An arginine on a loop of the target, a ribonuclease P protein component from Betaproteobacteria, meets both chains of the starting antibody Fv. Heavy-chain glutamates pair with its charge, and the light-chain backbone hydrogen bonds to it.

Target: MPVTRATFPRHYRLIKTDEFSSVFGFRKAVKSRHFLLHYRPQTESEQTGPRLGLVVAKRLLRRSVDRNLIRRLARESFRLIRSRLVQRDLVLRLATRPAELDRRALAEEMQSLFDKMSTTRR

Starting design: VH: QVKLQQSGAEFVKAGASVKLSCKTSGYLALYYPIHWVKQSPGQGLEWIGEITIYNEKINYNQKFKGKATLTVDKSSSTAYMHLNSLTSEDSAVYYCTSEQFDDYSWGQGTTVTVSS VL: DIELTQSPLSLPVSLGDQASISCTSSQSTADEYTTDMLHWYLQKPGQSPKLLIYTVSFRASGVPDRFSGSGSGTDFTLKISRVEAADLGIYFCSQLGEYSLTFGGGTKLEIK

Structure prediction before any mutation:
């Protein structure tokens, strides 16, 4: 299977409510200006690679187009780094309303958070 | 949004037991810990323990092991706290609160008054 | 065993003043990159506590921007830029650990 670019397959997603609550229940996060990246270690039965869930609250971004932009940037940032991420479940949460939706700046901010979840060991 | 509705005030004799309830609403409440917190006059807030309705996982403050027992009823989405062998030191307002990522809702509190 | 120490215990103010409340933890649960699960609550007379700030610095829903939280390591601060009558009450910090929850002793914000 030649891979010219990575995709966001279903097995890289957190979907179920108990999966989200398990991540929040580990009570560990890294933060940036606008985001919290919550994480937990995966069990051995969860050996499908890192998984990502997203929380973008309507109270912070009222328009769905704006929330979908944040989700798209997050998925792209995750896709580009996921082969280097430690085996963890991750939830990226918007925690502060951005003054403006600067795509490059927000993507760089997200990438800095994901970098903290990566391993430097080959 | 999680809403937490607590049972009414309790007036009980020393040595008795009481069972307090915290009825949750909203589907998220089943998956996140429900904490129980004691507020005595002049002592601030003390954490008693936590329980998650969905998986019945419990953690206690060591100080309250033996005093408090946490249970749930999944069908009614209700968390319970049983306090045994009551003394005047157990007279307090007891809160339940839901631990969520950006919504830490508190119940209205249940006052327990223990008479000798 | 995490202990949270708040200061001052009582903070008299005039309406419109800036107020600052300190919370010091006996130890940090964060490492170099993680943040502490340090929260701030306001309890008004006869009411249950209400969340103001979560995870050190993020305002909860409906909380005006005159409230701000900051800090790292073991030292955390809540600031109110212009105190209003609705801000009076008792402020608590809390820290959520792996299997524990700890509260500070409280700071009463009151007139004069």
């Amino acid at each position: 299977m030649p891979v010219t670019r990575a995709t966001f397959p279903r097995h890289y997603r957190l979907i179920k409510t108990d999966e989200f609550s398990s991540v929040f229940g580990f009570r560990k996060a890294v933060k940036s200006r606008h985001f919290l990246l919550h994480y937990r270690p995966q069990t051995e039965s969860e050996q499908t690679g890192p998984r990502l869930g997203l929380v973008v609250a309507k109270r912070l971004l009222r328009r769905s187009v704006d929330r979908n932009l944040i989700r798209r940037l997050a998925r792209e940032s995750f896709r580009l780094i996921r082969s280097r991420l430690v085996q963890r479940d991750l939830v990226l949460r918007l925690a502060t309303r951005p003054a403006e939706l600067d795509r490059r700046a927000l993507a760089e901010e997200m990438q800095s958070l994901f970098d903290k979840m990566s391993t430097t060991r080959r | 949004q999680v809403k937490l509705q607590q049972s009414g005030a309790e007036f009980v004799k020393a040595g008795a037991s009481v069972k307090l309830s915290c009825k949750t609403s909203g589907y998220l409440a089943l998956y996140y810990p429900i904490h129980w917190v004691k507020q005595s006059p002049g002592q601030g807030l003390e954490w008693i323990g936590e329980i998650t309705i969905y998986n019945e996982k419990i953690n206690y403050n060591q100080k309250f092991k033996g005093k408090a027992t946490l249970t749930v009823d999944k069908s009614s989405s209700t968390a319970y706290m049983h306090l045994n062998s009551l003394t005047s030191e157990d007279s307090a307002v007891y809160y339940c609160t839901s631990e969520q990522f950006d919504d830490y809702s508190w119940g209205q509190g249940t006052t327990v008054t223990v008479s000798s | 065993d995490i202990e949270l120490t708040q200061s001052p215990l009582s903070l008299p103010v005039s309406l419109g003043d800036q107020a600052s409340i300190s919370c010091t933890s006996s130890q940090s649960t964060a490492d170099e990159y993680t943040t502490d699960m340090l929260h701030w609550y306001l309890q008004k007379p006869g009411q249950s506590p209400k969340l103001l700030i979560y995870t050190v610095s993020f305002r909860a829903s409906g909380v005006p921007d005159r409230f701000s939280g900051s800090g790292s390591g073991t030292d955390f601060t809540l600031k109110i830029s212009r105190v209003e009558a609705a801000d009076l009450g008792i402020y608590f910090c809390s820290q959520l650990g792996e299997y524990s929850l700890t509260f500070g002793g409280g700071t009463k914000l009151e007139i004069k």

Every structure and binding effect described here is computed, not measured. Numbering runs sequentially along each chain, without an antibody numbering scheme. The working design is the best so far, initially the starting one, and each new design is built from it and compared with it.

## Heavy-chain 102

What does D to V at heavy-chain position 102 do? It is predicted to destabilize the complex severely. D102, in CDR-H3, forms a salt bridge with target R59, which valine cannot make. The design has no reliable pose, so the lost charge pair is a likely cause that cannot be inspected. The substitution is dropped.

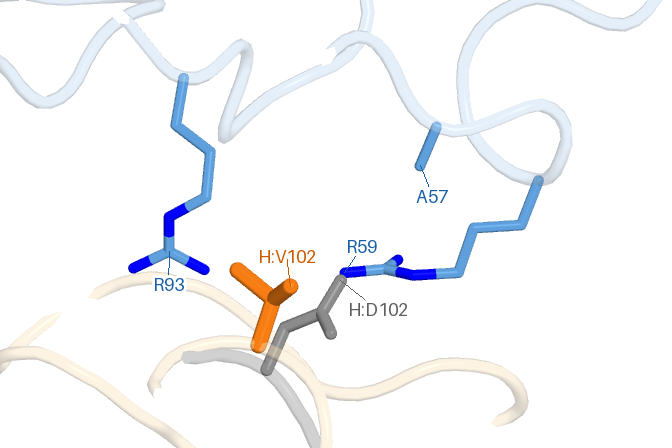
D to V at heavy-chain 102, overlaid on the earlier pose near target A57, R59 and R93, with the old side chain gray, the new one orange and target residues blue. These views use one predicted model apiece and draw its polar contacts as dashes; the text goes by what most predictions agree on, which may be fewer bonds.

## Heavy-chain 102, light-chain 34

How does D to L at heavy-chain position 102 fare with T to F at light-chain position 34? The modelled interface deteriorates sharply, and both are discarded. Leucine also forfeits the bridge to target R59, while phenylalanine replaces a small residue lying against target Y39. No trustworthy pose emerges. Losing the aspartate may be explanation enough, so the phenylalanine cannot be judged.

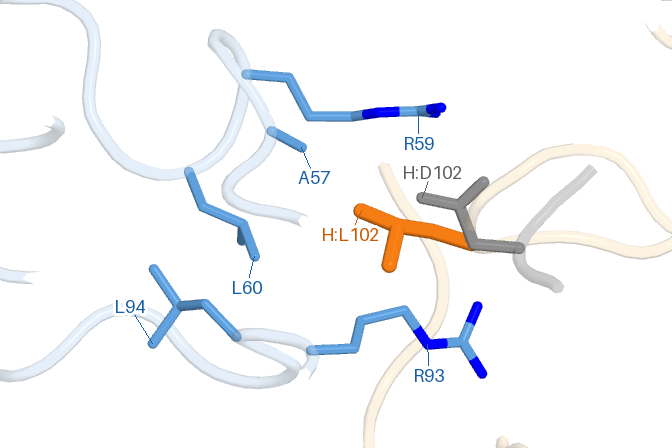
D to L at heavy-chain 102, near target R59, L60 and R93.

## Heavy-chain 54, light-chain 37

What follows from Y to N at heavy-chain position 54 with M to F at light-chain position 37? The modelled interaction gets much weaker. Asparagine only grazes target D18, where tyrosine packed, and phenylalanine retains target R27 and K28 but loses A29. Heavy-chain D102 and light-chain S61 also let go of target R59, which may account for much of the damage. The pair is dropped, with neither singled out.

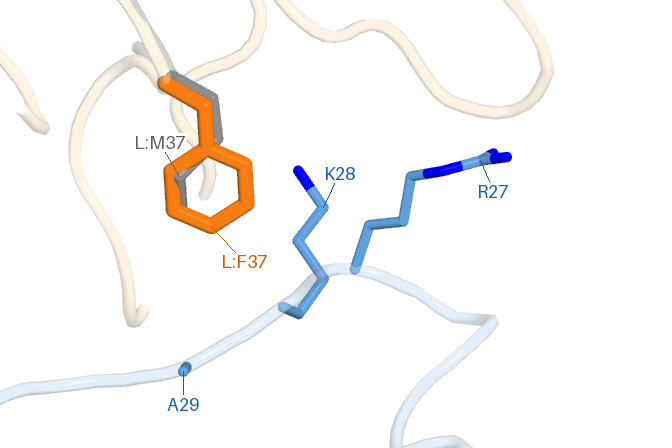
M to F at light-chain 37 beside target R27, K28 and A29, with the old binder overlaid on the new pose.

## Heavy-chain 28

Does L to S at heavy-chain position 28 matter? It is computed to be favorable and enters the working design. Both side chains merely brush target T17, and heavy-chain F101 actually loses its packing on target V55 and its backbone hydrogen bond to R93. The contacts do not explain the gain, though a small polar residue may suit a largely unburied CDR-H1 position.

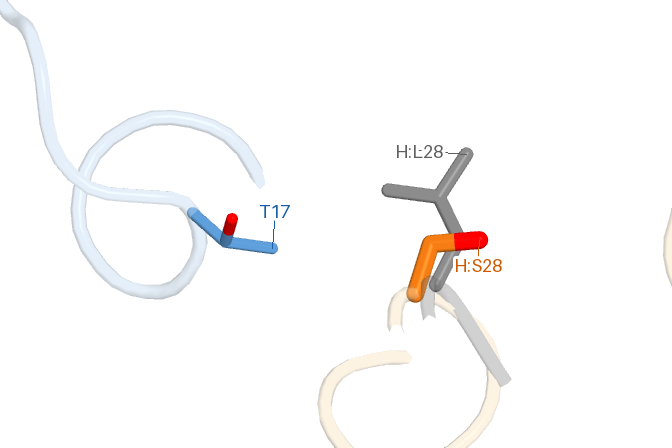
L to S at heavy-chain 28, near target T17.

## Light-chain 97 and 98

What about G to A at light-chain position 97 with E to Q at light-chain position 98? The modelled interface improves, and both are carried forward. These CDR-L3 positions keep their backbone hydrogen bonds to target R27, and glutamine adds packing on target F26. That contact could help, as could alanine stiffening the loop, but their shares cannot be separated.

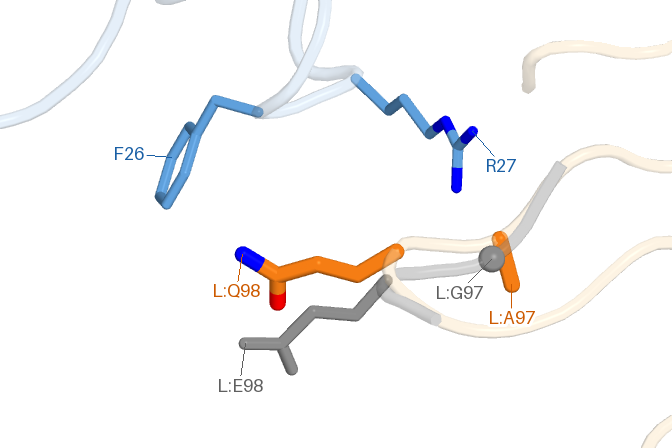
G to A at light-chain 97 and E to Q at 98, beside target F26 and R27.

## Heavy-chain 32

What happens with Y to H at heavy-chain position 32? It is predicted to destabilize the complex and is not kept. Tyrosine rests on S21 and F24 of a target helix, whereas histidine hardly reaches F24. The smaller, more polar ring probably covers this surface too poorly.

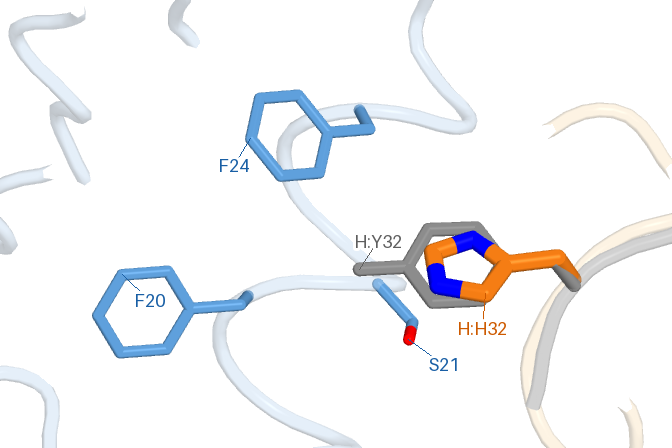
Y to H at heavy-chain 32, near target F20, S21 and F24.

## Heavy-chain 31, light-chain 59

How do Y to W at heavy-chain position 31 and R to E at light-chain position 59 perform? The modelled interaction is about as strong as before, so neither is adopted. Tryptophan preserves packing on target T17 and D18 but loses the backbone hydrogen bond to S21. Light-chain 59 only skims target R59 with either charge, so the reversal creates no salt bridge.

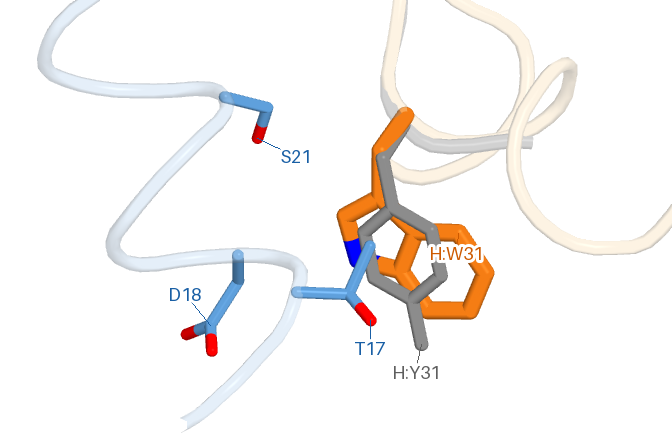
Y to W at heavy-chain 31, near target T17, D18 and S21.

## Heavy-chain 27 and 50

What comes of Y to F at heavy-chain position 27 with E to V at heavy-chain position 50? The pair is computed to be highly unfavorable and is dropped. Y27 packs on target T17, and E50 forms a salt bridge with target R27. Removing that charge seems more disruptive than removing a hydroxyl, but with no dependable pose and both changed together, this remains an inference.

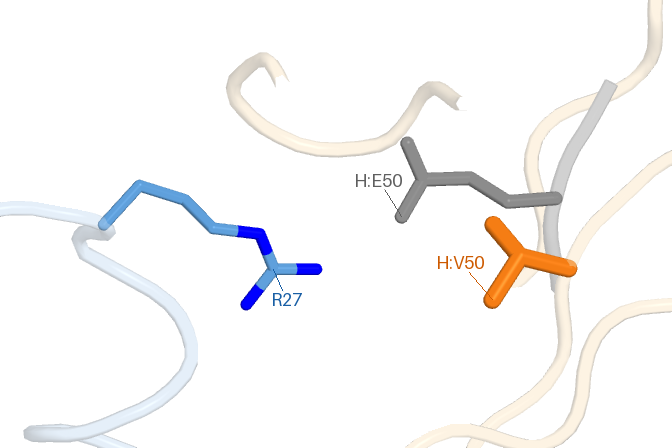
E to V at heavy-chain 50, beside target R27.

## Light-chain 33

Does Y to F at light-chain position 33 make a difference? The modelled interface is essentially unchanged, and tyrosine stays. Either ring packs on target K116, suggesting that the hydroxyl contributes little.

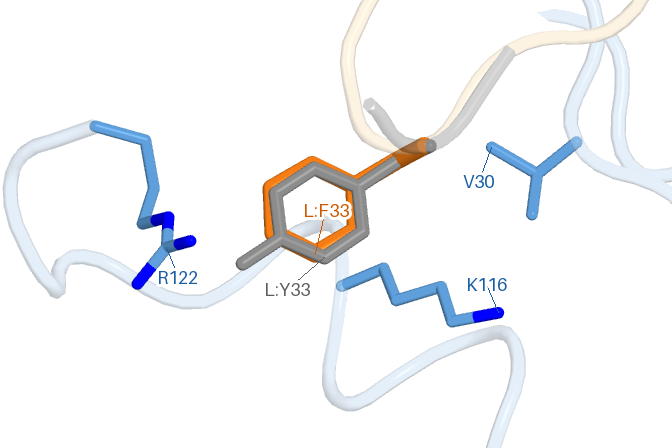
Y to F at light-chain 33, near target V30, K116 and R122.

## Heavy-chain 54 and light-chain 37 again

What does Y to R at heavy-chain position 54 do alongside M to F at light-chain position 37? The pair is predicted to stabilize the complex and joins the working design. Arginine gives up the packing on target D18 and finds no lasting partner. Phenylalanine now covers target R27, K28 and A29, as methionine did. Light-chain T55 gains a backbone hydrogen bond to target K31, while heavy-chain Y31 loses its bond to S21.

Neither substitution can claim the credit alone. The same phenylalanine fared badly with asparagine in an earlier background, so its context appears to matter.

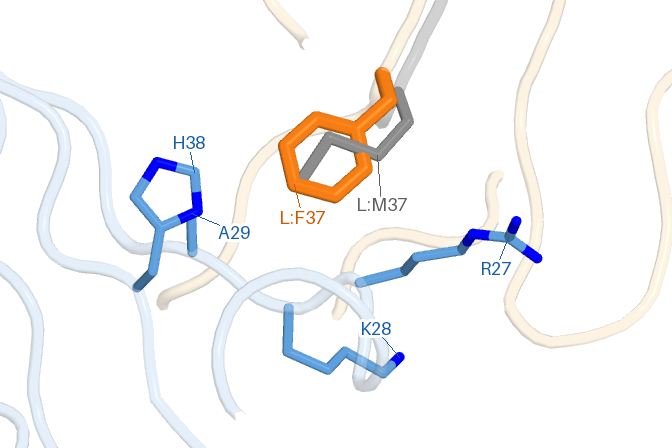
M to F at light-chain 37, near target R27, K28, A29 and H38.

## Light-chain 33 and 96

How does the complex respond to Y to E at light-chain position 33 and L to D at light-chain position 96? The modelled interaction gets weaker, and both are set aside. Glutamate still lies against target K116, without a salt bridge. Aspartate does form one with target R27, but heavy-chain E50 loses its own and light-chain A97 loses its backbone hydrogen bond there. The extra acid may simply compete with the arginine's existing partners.

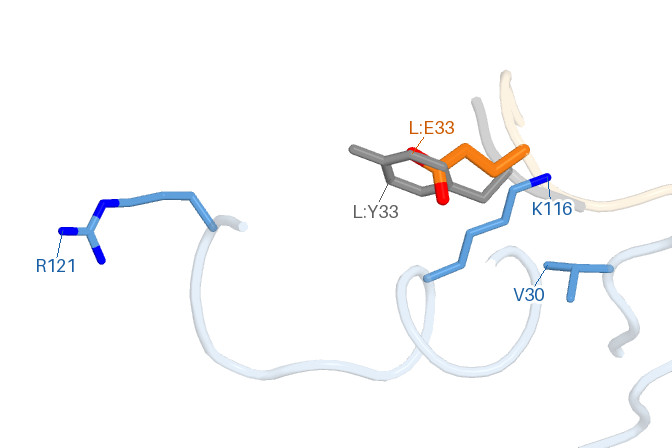
Y to E at light-chain 33, near target V30, K116 and R121.

## Light-chain 37

What is the effect of F to W at light-chain position 37? The modelled interface deteriorates, so phenylalanine remains. Tryptophan keeps the old packing, reaches target H38 and hydrogen bonds to the backbone of target R27. However, light-chain T29 loses its backbone hydrogen bond to target K28, hinting that the larger ring disturbs the seating of CDR-L1.

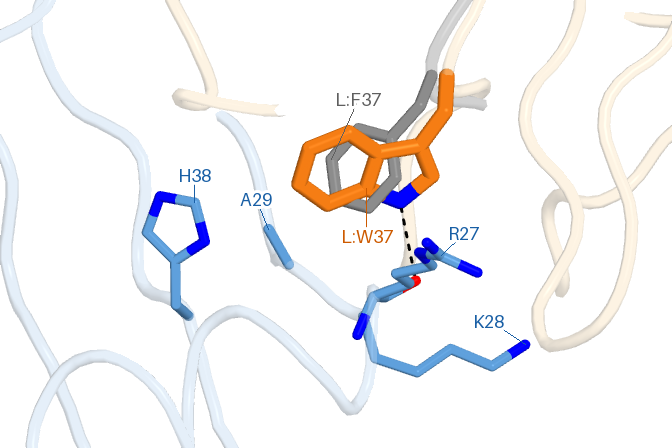
F to W at light-chain 37, near target R27, K28, A29 and H38.

## Light-chain 57

Does S to T at light-chain position 57 change anything? It is computed to be roughly neutral and is not retained. Both hydroxyls hydrogen bond to target K31, and threonine's added packing on that lysine brings no clear benefit.

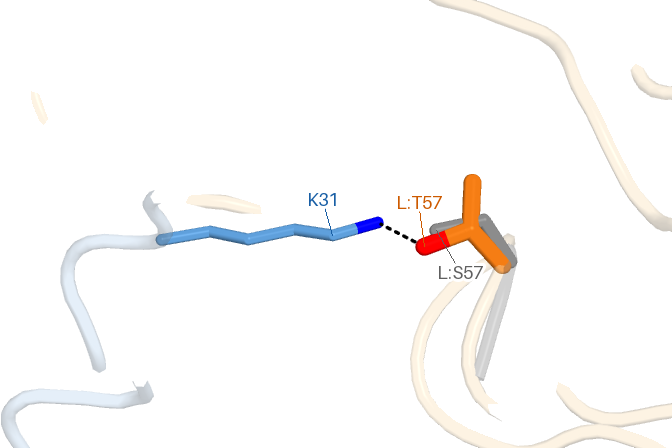
S to T at light-chain 57, beside target K31.

## Light-chain 58

Where does F to Y at light-chain position 58 lead? Predicted stability holds about level, and phenylalanine stays. Tyrosine preserves packing on target K31, L36, A95 and T96 and adds hydrogen bonds to the backbone of S32 and F35. These may only repay the cost of taking its hydroxyl out of water.

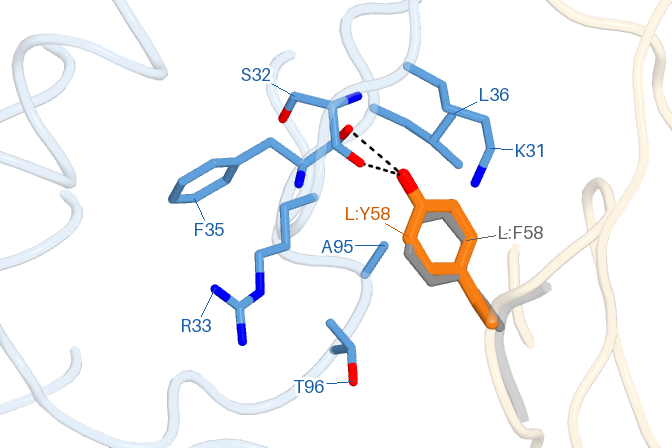
F to Y at light-chain 58, among target K31, S32, F35, L36, A95 and T96.

## Heavy-chain 31, light-chain 99

What results from Y to H at heavy-chain position 31 with Y to N at light-chain position 99? The modelled interaction hardly changes, and the working design stands. Histidine stays on target T17 and exchanges packing on D18 for a hydrogen bond, while heavy-chain R54 gains a salt bridge to D18. Light-chain 99 remains at the fringe of target R27. The new polar contacts may merely offset the lost packing.

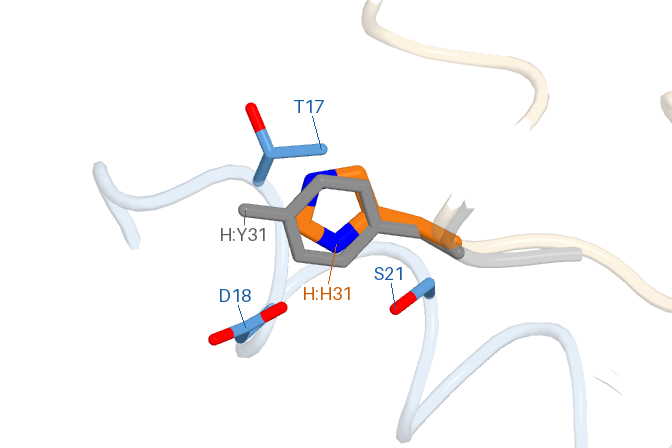
Y to H at heavy-chain 31, near target T17, D18 and S21.

## Light-chain 58 again

How about F to D at light-chain position 58? It is computed to be unfavorable and is discarded. Aspartate gains a salt bridge with target K31 but surrenders the ring's packing. Light-chain Y54 also loses its hydrogen bond to the backbone of target A95, and light-chain T55 loses contact with L36. Since tyrosine is tolerated, aromatic coverage seems more valuable here than charge pairing.

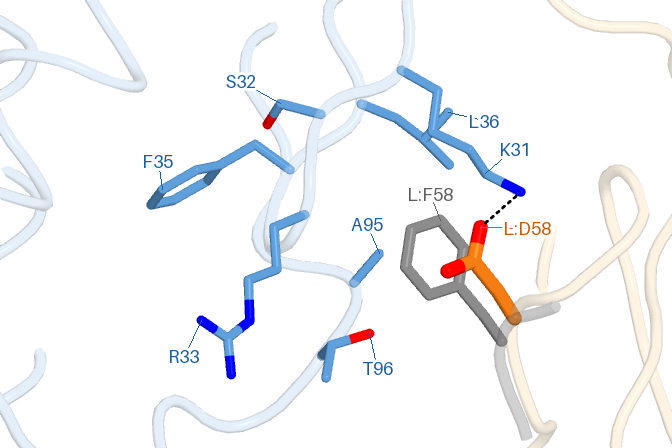
F to D at light-chain 58, near target K31, L36, A95 and T96.

## Light-chain 61 and 97

What do S to W at light-chain position 61 and A to Q at light-chain position 97 bring? The modelled interface is no better or worse overall, and neither is kept. Tryptophan lies against target R59 as serine did, and glutamine maintains the backbone hydrogen bond to target R27. Light-chain T29 loses its bond to target K28 without a net penalty, so that loss may not fully explain the earlier result for tryptophan at light-chain 37.

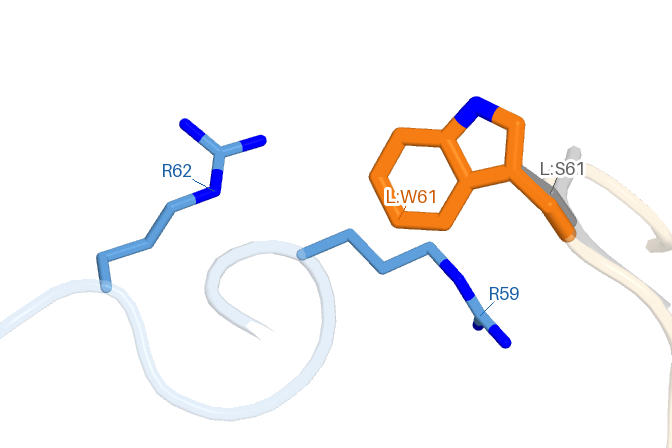
S to W at light-chain 61, near target R59 and R62.

## The resulting design

The best design carries heavy-chain L to S at 28 and Y to R at 54, plus light-chain M to F at 37, G to A at 97 and E to Q at 98. Its modelled interaction is much stronger than the starting design's, and its interface is predicted with confidence.

Final design: VH: QVKLQQSGAEFVKAGASVKLSCKTSGYSALYYPIHWVKQSPGQGLEWIGEITIRNEKINYNQKFKGKATLTVDKSSSTAYMHLNSLTSEDSAVYYCTSEQFDDYSWGQGTTVTVSS VL: DIELTQSPLSLPVSLGDQASISCTSSQSTADEYTTDFLHWYLQKPGQSPKLLIYTVSFRASGVPDRFSGSGSGTDFTLKISRVEAADLGIYFCSQLAQYSLTFGGGTKLEIK

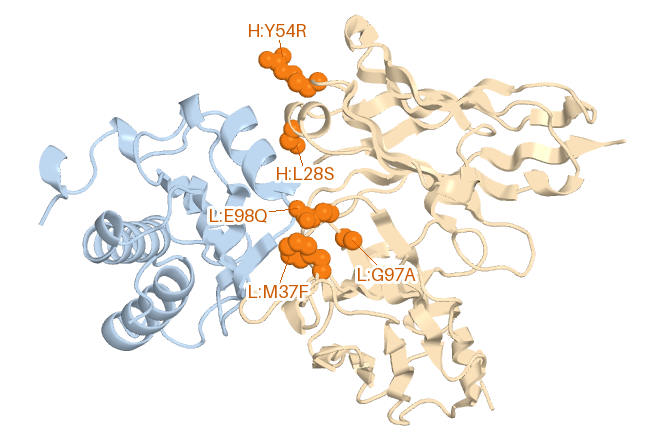
The whole final complex, with the target pale blue, the binder pale orange and side chains that differ from the start as orange spheres.

## What this target wants

The predictions favor acids facing the target's arginines: heavy-chain D102 at R59, and heavy-chain E50 and E99 at R27. Light-chain 97 and 98 hold R27 through their backbone, and alanine with glutamine suits them.

They also favor aromatic packing: tyrosine at heavy-chain 32 against target S21 and F24, phenylalanine or tyrosine at light-chain 58 over target K31, L36, A95 and T96, and, in this background, phenylalanine at light-chain 37 along target R27 to A29. At the edge, serine is preferred to leucine at heavy-chain 28.

The models argue against hydrophobic replacements for the bridging acids, most clearly D102, and against shrinking the ring at heavy-chain 32, enlarging it at light-chain 37 or trading it for an acid at light-chain 58. Another acid beside target R27 is also suspect, since a new contact seems to offer little when it displaces established ones.